Changing a minibinder against Immunity protein 26

The target is Immunity protein 26 from Flavobacteriaceae.

Target sequence: MTRKKIELGDIFELKIIKGFIYLQCVNIPEDKTQVELIRVYYDIHRTRPSDFTLIQKSSYFYIGFVLQAASNKKIIEKVCNIPIEKDFELPRYFRTKNLSGDGWHIVDAIAWKRQSFKKLNNNQKQLSPWGIWNDTLIKERMNNGWKLENWDI

Starting binder: MKKFEKILKLLKKFVKKEMKELKKELSSLKGLSKEELENIFDSKQGDIIYRVFSESEKFFDQLDDEDDIWEIIYEVVSFFNKLTRKAIKKLLK

Computed backbone of the complex, before any changes:
Amino acid sequence: MTRKKIELGDIFELKIIKGFIYLQCVNIPEDKTQVELIRVYYDIHRTRPSDFTLIQKSSYFYIGFVLQAASNKKIIEKVCNIPIEKDFELPRYFRTKNLSGDGWHIVDAIAWKRQSFKKLNNNQKQLSPWGIWNDTLIKERMNNGWKLENWDI
Amino acid sequence: MKKFEKILKLLKKFVKKEMKELKKELSSLKGLSKEELENIFDSKQGDIIYRVFSESEKFFDQLDDEDDIWEIIYEVVSFFNKLTRKAIKKLLK
């Protein structure tokens, strides 16, 4: 069976303990040293939705994820494709905690630079985590109710 | 040993080296909770993983099958997460 290539807008289902969550591919880098960027929708569904456009009503965050490999391993299942919005802008900036846990770094993913902040303003708190999560980490955090809103110091 | 397995083993060695240095820095910070340690490893993960991949670009060029590259990247990320869990467990003792 030929493995199917990931496309922008592809929606994947990931089974977690509390139900099903949905991921959307929003970037496929040409650089082989980088990974896909996905949206992780917060809403947990007890059963697969009959209309996948309802998934887009959920809030979400972005994360790096090795989407093609996870699909090849059948850890996730493609369920549809919903085209990316025309006004979509690929996130450039991300945030992470500093080494001591008492402050933040904002990471410029294009310039490969970071800037330190003791506290973030409201716009900066909307930045998604810097890094690459695997399927196990996504499942763990979503089962535990992780959100950008509760990701603080 | 197949080229895939040799490259994967080498990249895991790079991850181990980076994790050893991070663990050394964290051992000087006594009294950290599990949550604080998780946050610190999360904060460093992107930098470590992307550095390993950037330094390994020439090895990816040696692979014929694009799916093998994706598989190596997946396994390296998974290995980092495994090492993180082990390191946190050890640092909490």
């Amino acid at each position: 069976m030929t493995r199917k290539k990931i496309e922008l807008g592809d929606i994947f289902e990931l089974k977690i303990i509390k139900g099903f969550i949905y991921l959307q591919c929003v970037n496929i880098p040409e650089d082989k040293t980088q990974v896909e960027l996905i949206r992780v929708y917060y809403d947990i569904h007890r059963t697969r939705p009959s209309d996948f456009t309802l998934i887009q009503k959920s809030s979400y965050f972005y994360i790096g994820f090795v989407l093609q490999a996870a699909s090849n391993k059948k850890i996730i299942e493609k369920v549809c494709n919903i085209p990316i919005e025309k006004d979509f802008e690929l996130p450039r900036y991300f945030r992470t905690k500093n080494l001591s846990g008492d402050g933040w770094h904002i990471v410029d993913a294009i310039a490969w630079k970071r800037q330190s902040f003791k506290k973030l303003n409201n716009n900066q708190k909307q930045l998604s985590p810097w890094g690459i999560w695997n399927d196990t980490l996504i499942k763990e955090r979503m089962n535990n109710g992780w959100k950008l809103e509760n990701w603080d110091i | 040993m197949k080229k895939f397995e040799k490259i994967l083993k080498l990249l895991k060695k790079f991850v181990k080296k980076e994790m050893k240095e991070l663990k050394k820095e964290l051992s000087s910070l006594k009294g950290l909770s599990k949550e604080e340690l998780e946050n610190i490893f999360d904060s460093k993960q992107g930098d470590i993983i992307y550095r390993v991949f950037s330094e390994s670009e020439k090895f990816f060029d040696q692979l014929d099958d694009e799916d093998d590259i994706w598989e190596i990247i997946y396994e390296v990320v998974s290995f980092f997460n495994k090492l993180t869990r082990k390191a946190i467990k050890k640092l909490l003792k």

All structures and outcomes here are computed rather than measured, with each verdict on binding drawn from a predicted interface.

Round 1. The starting binder is the first template. Its Ser54, in helix 2, grazes the target's Thr33. Say we introduce S54A: gain, loss, or no real change in binding?

Prediction: No real change, so the template stays. Alanine makes no steady contact, and the serine hydroxyl seems dispensable.

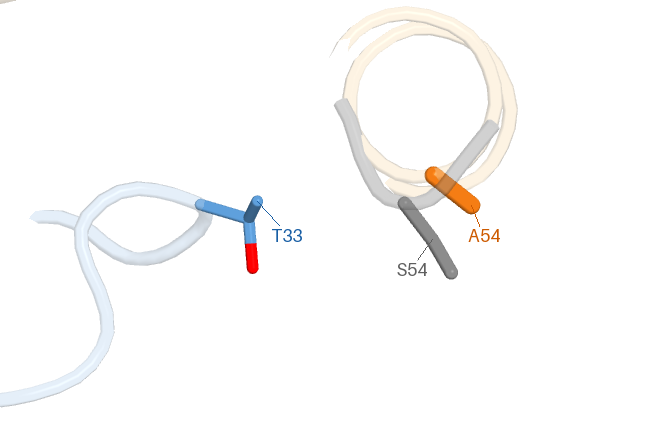
S54A near target Thr33, with the old side chain gray, the new one orange and target residues blue. Throughout, dashed lines are the polar contacts of just the one model drawn; some don't hold up in repeat predictions, and the text doesn't count them.

Round 2. Binder Asn81, in helix 3, hydrogen-bonds to the target's Asn134. How does N81D compare with the template?

Prediction: It probably does better, and becomes the template. Aspartate only brushes target Asn134 and Thr136, while packing shifts elsewhere. The contacts do not explain the gain.

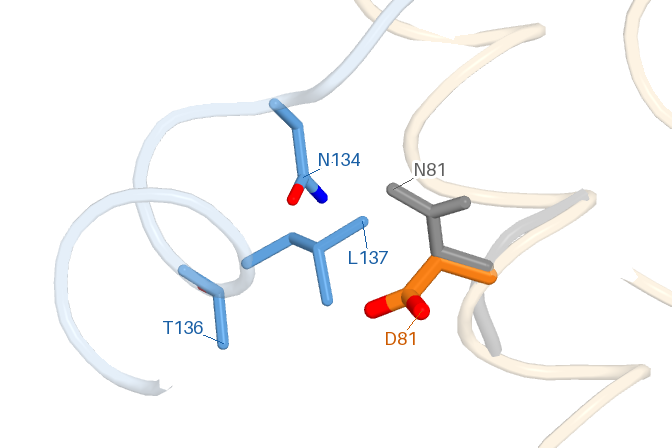
N81D beside target Asn134, Thr136 and Leu137.

Round 3. Binder Glu25, in helix 1, lightly touches the target's Leu99. Would you keep E25L or drop it?

Prediction: Drop it; binding suffers greatly. No reliable bound arrangement emerges. Leucine might seem a natural partner for leucine, and the old contact is too faint to explain the loss.

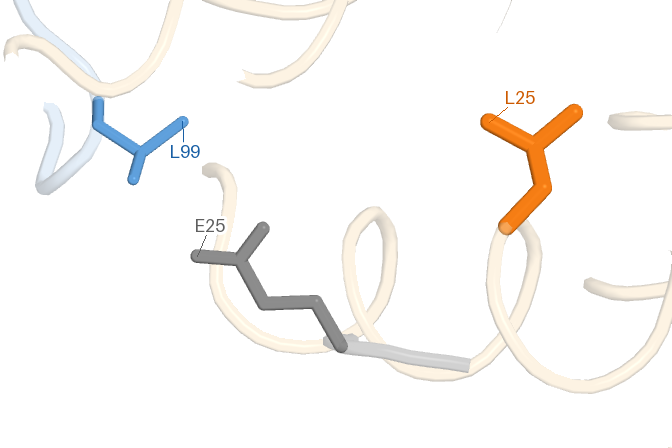
E25L, laid onto the earlier pose, near target Leu99.

Round 4. In binder helix 2, Ile49 grazes the target's Ile132, and Glu57 rests on target Thr33 near the like-charged Asp31. True or false: with I49E and E57T, the binder falls behind the template.

Prediction: True, it binds less well. Glu49 packs against Ile132, and Thr57 keeps the Thr33 contact. Placing a charge against a hydrophobic side chain may be costly, though neither change is tested alone.

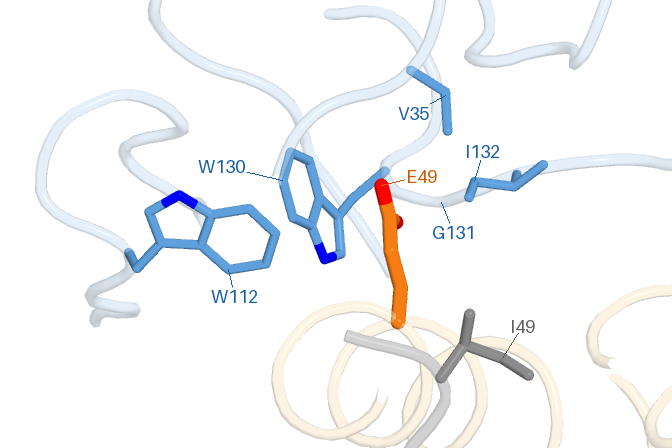
I49E among target Val35, Trp112, Trp130 and Ile132.

Round 5. Binder Asp47, in helix 2, forms a salt bridge with the target's Arg114, and Arg85, in helix 3, forms one with target Glu140. Do D47P and R85H bring gain, loss, or no real change?

Prediction: A large loss, with no dependable pose. Proline tends to disrupt helices and histidine is mostly neutral, so both bridges are at risk. Either change could be responsible.

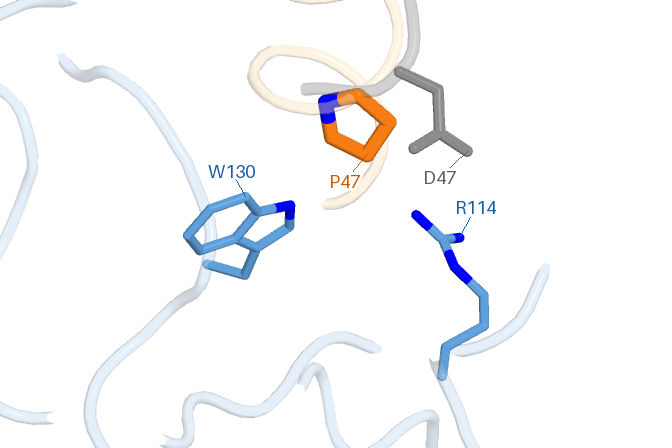
D47P near target Arg114 and Trp130.

Round 6. Binder Glu36, in helix 2, has no steady contact with the target. How does E36Q measure up?

Prediction: It probably outperforms the template, and is carried forward. Glutamine makes no lasting contact either, so any benefit of removing the charge is presumably indirect.

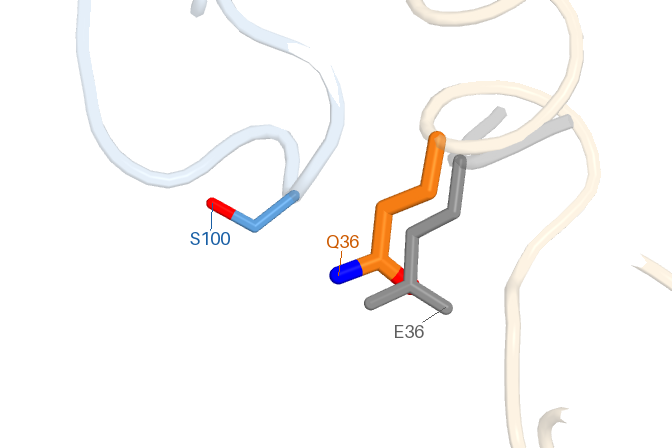
E36Q near target Ser100.

Round 7. Binder Tyr50, in helix 2, nestles against the target's Gln34, Trp112, Trp130 and Ile132. Keep Y50W or drop it?

Prediction: Drop it; binding weakens. Tryptophan retains only Trp112, suggesting that its broader ring fits this site poorly.

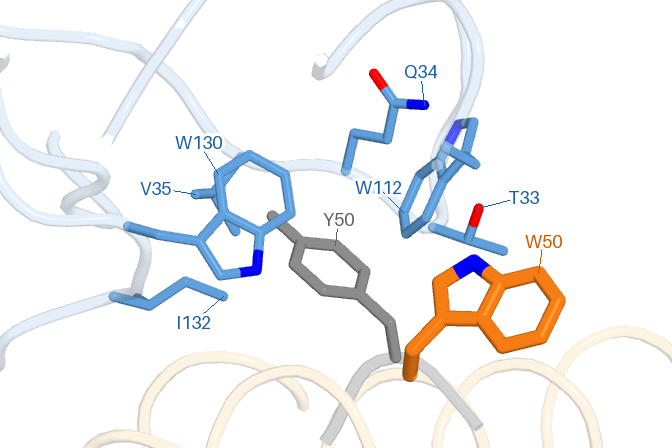
Y50W among target Gln34, Trp112, Trp130 and Ile132.

Round 8. Binder Ser43, in helix 2, skims the target's Thr96 through Leu99 and Arg114, while Tyr50 holds the same four partners. True or false: S43T with Y50N binds less well than the template.

Prediction: True, so the pair is set aside. Thr43 hydrogen-bonds to target Thr96 and the Lys97 backbone, but Asn50 hardly reaches Trp112. Lost packing at position 50 may outweigh the new bonds, although the effects cannot be separated.

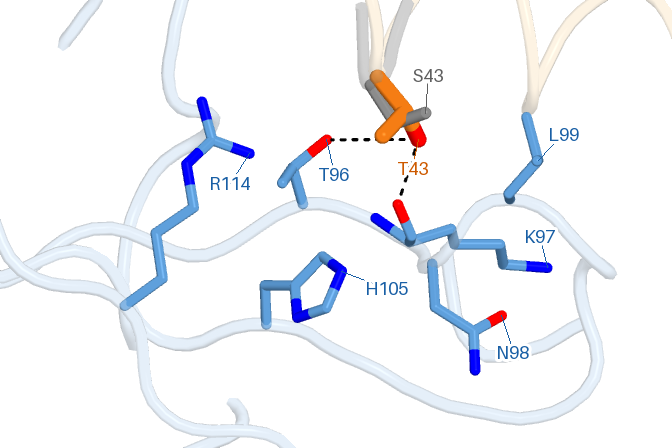
S43T beside target Thr96, Lys97, Asn98 and Arg114.

Round 9. Binder Asp47 still pairs with the target's Arg114. Say we make D47Q: gain, loss, or no real change?

Prediction: Loss, and the template stands. Neutral glutamine only grazes Arg114, and binder Tyr50 slips away from target Gln34, Trp130 and Ile132. The salt bridge probably helps seat this stretch of helix 2.

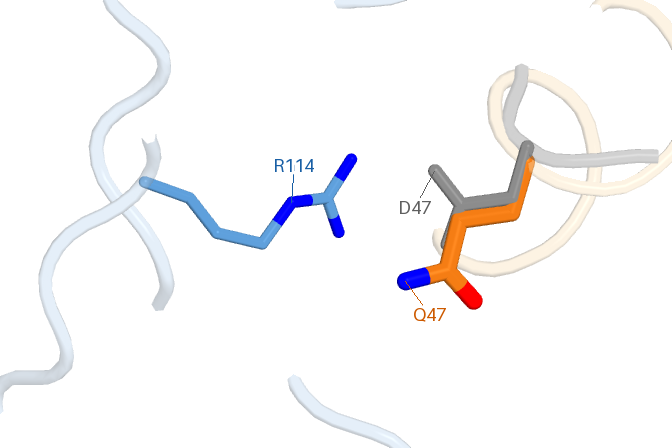
D47Q beside target Arg114.

Round 10. Binder Glu71, in helix 3, makes a salt bridge with the target's Lys73. How does E71D compare with the template?

Prediction: It probably matches the template, which stays. The shorter aspartate just brushes target Arg3, Ala69 and Lys73. This bridge appears expendable, perhaps because binder Glu75 also pairs with Lys73.

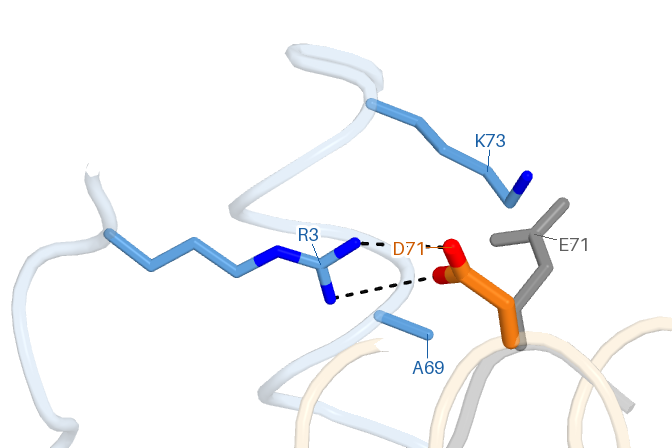
E71D near target Arg3, Ala69 and Lys73.

Round 11. Binder Asp81 lightly touches the target's Asn134, Thr136 and Leu137. Would you keep D81L?

Prediction: Drop it; binding suffers badly. Leucine packs against Asn134 and Leu137, but binder Glu75 loses its bridge to target Lys73. The negative charge at position 81 may matter more than close packing.

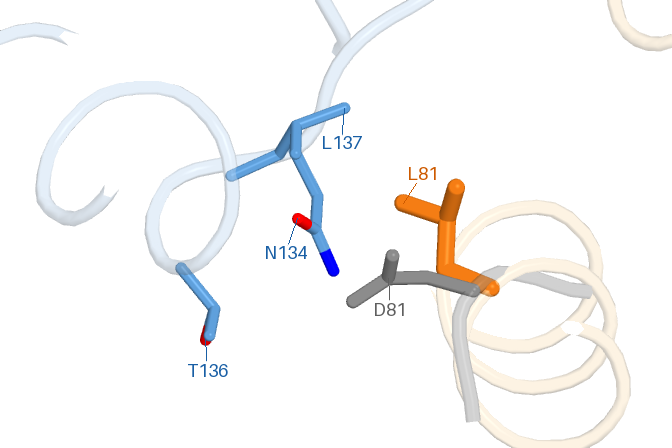
D81L beside target Asn134, Thr136 and Leu137.

Round 12. Binder Gly46, in helix 2, makes glancing contact with the target's Trp130. True or false: G46A leaves the binder weaker than the template.

Prediction: True, and by a wide margin. The complex has no credible pose. The helix may pass so close to the target here that even a methyl group cannot fit.

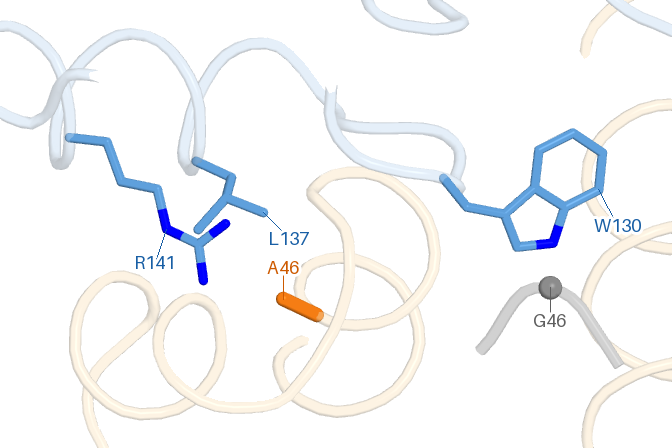
G46A, laid onto the earlier pose, near target Trp130, Leu137 and Arg141.

Round 13. Binder Phe53, in helix 2, lies on the target's Thr33, and Arg85 pairs with target Glu140. With F53W and R85K, is there gain, loss, or no real change?

Prediction: A large loss. Yet Lys85 keeps the bridge, and Trp53 packs along target Lys32, Thr33 and Gln34, hydrogen-bonding to the backbone of the first two. Binder Tyr50 loses Gln34, which hints at crowding, but the contacts leave the size of the loss unexplained, and neither change can be singled out.

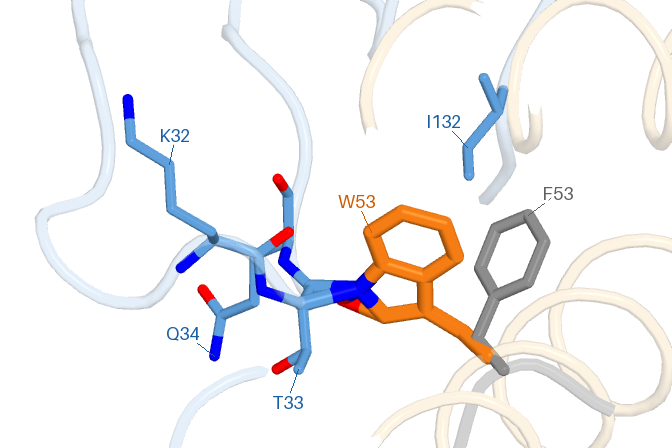
F53W beside target Lys32, Thr33 and Gln34.

Round 14. Binder Tyr74, in helix 3, packs against the target's Val66, Ala69, Ala70, Lys73 and Ile75 and hydrogen-bonds to Asp135. Binder Asp81 sits loosely by target Asn134. How does Y74V with D81Q fare?

Prediction: It probably falls far short of the template, with no trustworthy pose. Valine lacks tyrosine's reach and hydroxyl, but glutamine also removes the charge at position 81, so the cause is uncertain.

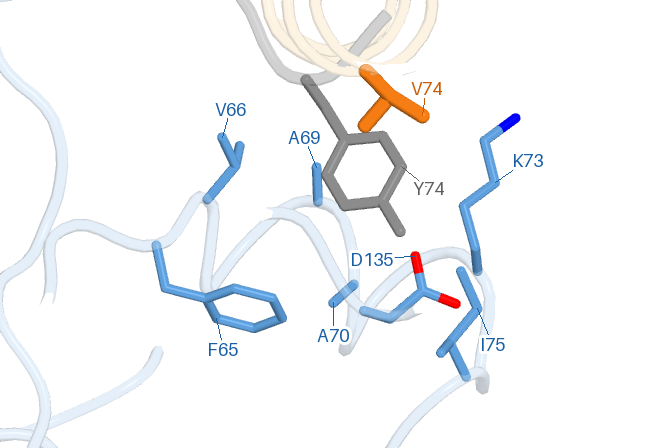
Y74V among target Val66, Ala69, Ala70, Lys73, Ile75 and Asp135.

Round 15. Binder Asp81 still brushes the target's Asn134, Thr136 and Leu137. D81N restores the starting residue. Keep it or drop it?

Prediction: Drop it; binding falls sharply, even though the hydrogen bond to Asn134 returns. The two side chains are nearly the same shape, so the preference probably lies in aspartate's charge, although no salt bridge accounts for it.

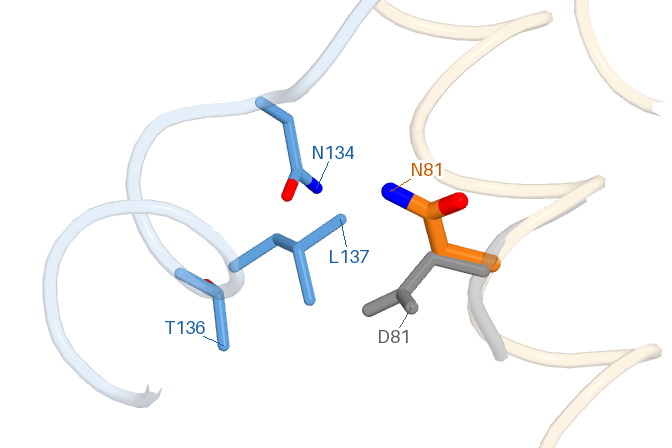
D81N beside target Asn134, Thr136 and Leu137.

Round 16. In binder helix 2, Asn39 leans on the target's Lys97 and Ile49 grazes target Ile132. True or false: with N39D and I49L, the binder no longer matches the template's binding strength.

Prediction: False; it binds better and becomes the template. Asp39 adds a salt bridge to Lys97, and Leu49 packs against Ile132. Complementary charge and a closer hydrophobic fit could both contribute.

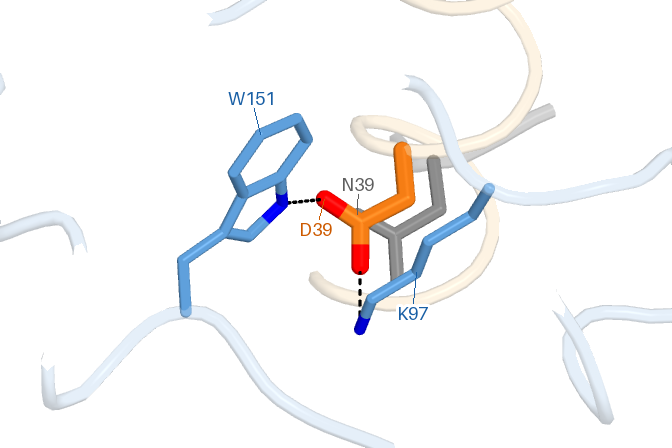
N39D beside target Lys97 and Trp151.

Round 17. Binder Ile40, in helix 2, packs against the target's Leu99. Say we introduce I40L: gain, loss, or no real change?

Prediction: Gain, and the change is kept. Leu40 holds the same contact, and binder Glu25 and Leu26 now also pack on Leu99. Leucine's different branching may let helix 1 settle closer.

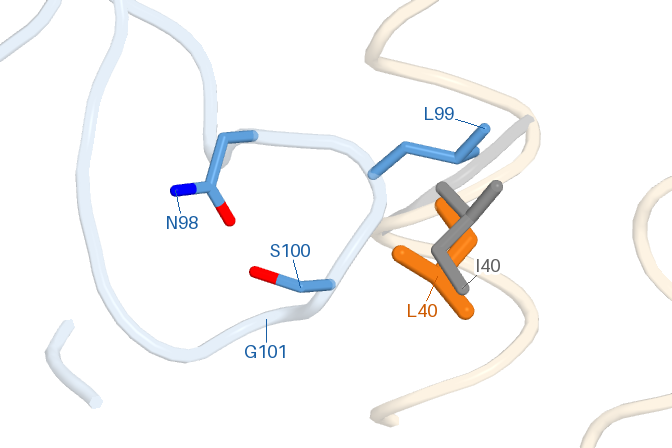
I40L beside target Asn98, Leu99, Ser100 and Gly101.

Round 18. In binder helix 2, Lys44 rests on the target's Leu99, and Tyr50 on target Gln34, Trp112, Trp130 and Ile132. How does K44Q with Y50R compare?

Prediction: It probably matches the template, which stays. Gln44 keeps Leu99, while Arg50 packs on Trp130 and Ile132 and hydrogen-bonds to the target's Gly131 backbone. Reaching Trp130 and Ile132, which tryptophan and asparagine fail to do, may matter more than having a ring.

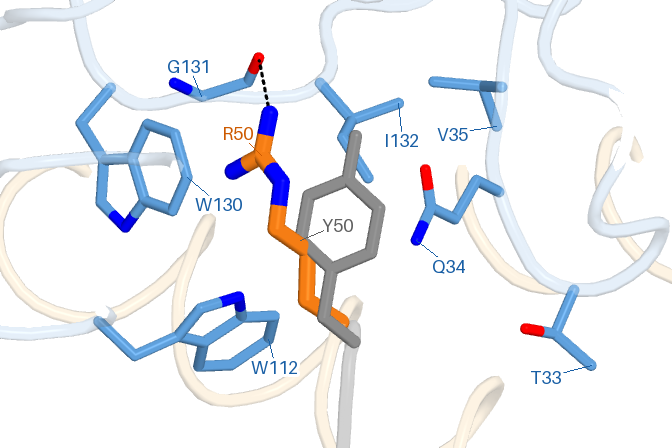
Y50R among target Trp112, Trp130, Gly131 and Ile132.

The best design carries E36Q, N39D, I40L, I49L and N81D. It is predicted to bind far better than the starting binder, with a confidently modelled interface.

Final binder: MKKFEKILKLLKKFVKKEMKELKKELSSLKGLSKEQLEDLFDSKQGDILYRVFSESEKFFDQLDDEDDIWEIIYEVVSFFDKLTRKAIKKLLK

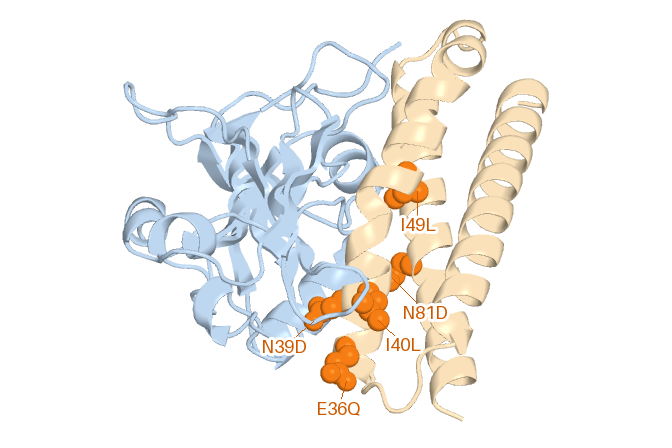
The final complex, with the target pale blue, the binder pale orange and side chains that differ from the start as orange spheres.

The predictions favor an interface carried by binder helices 2 and 3. In helix 2, they favor leucine at 40 against the target's Leu99, glycine at 46, aspartate at 47 for target Arg114, and a side chain at 50, such as tyrosine, that reaches target Trp130 and Ile132. Aspartate at 39 for target Lys97 and leucine at 49 for Ile132 are favored as a pair, and glutamine is preferred to glutamate at 36.

In helix 3, the clearest predicted preference is aspartate at 81. Binder Tyr74 and Arg85, like Phe53 in helix 2, look worth preserving, though they are changed only in pairs. Positions 54 and 71 tolerate the modest changes tried.

The predictions argue against added bulk at 46, tryptophan at 50, leucine at 25, and loss of the negative charge at 47 or 81. They also caution against judging a change by its new contacts alone, since several variants gain packing or hydrogen bonds yet are expected to bind less well.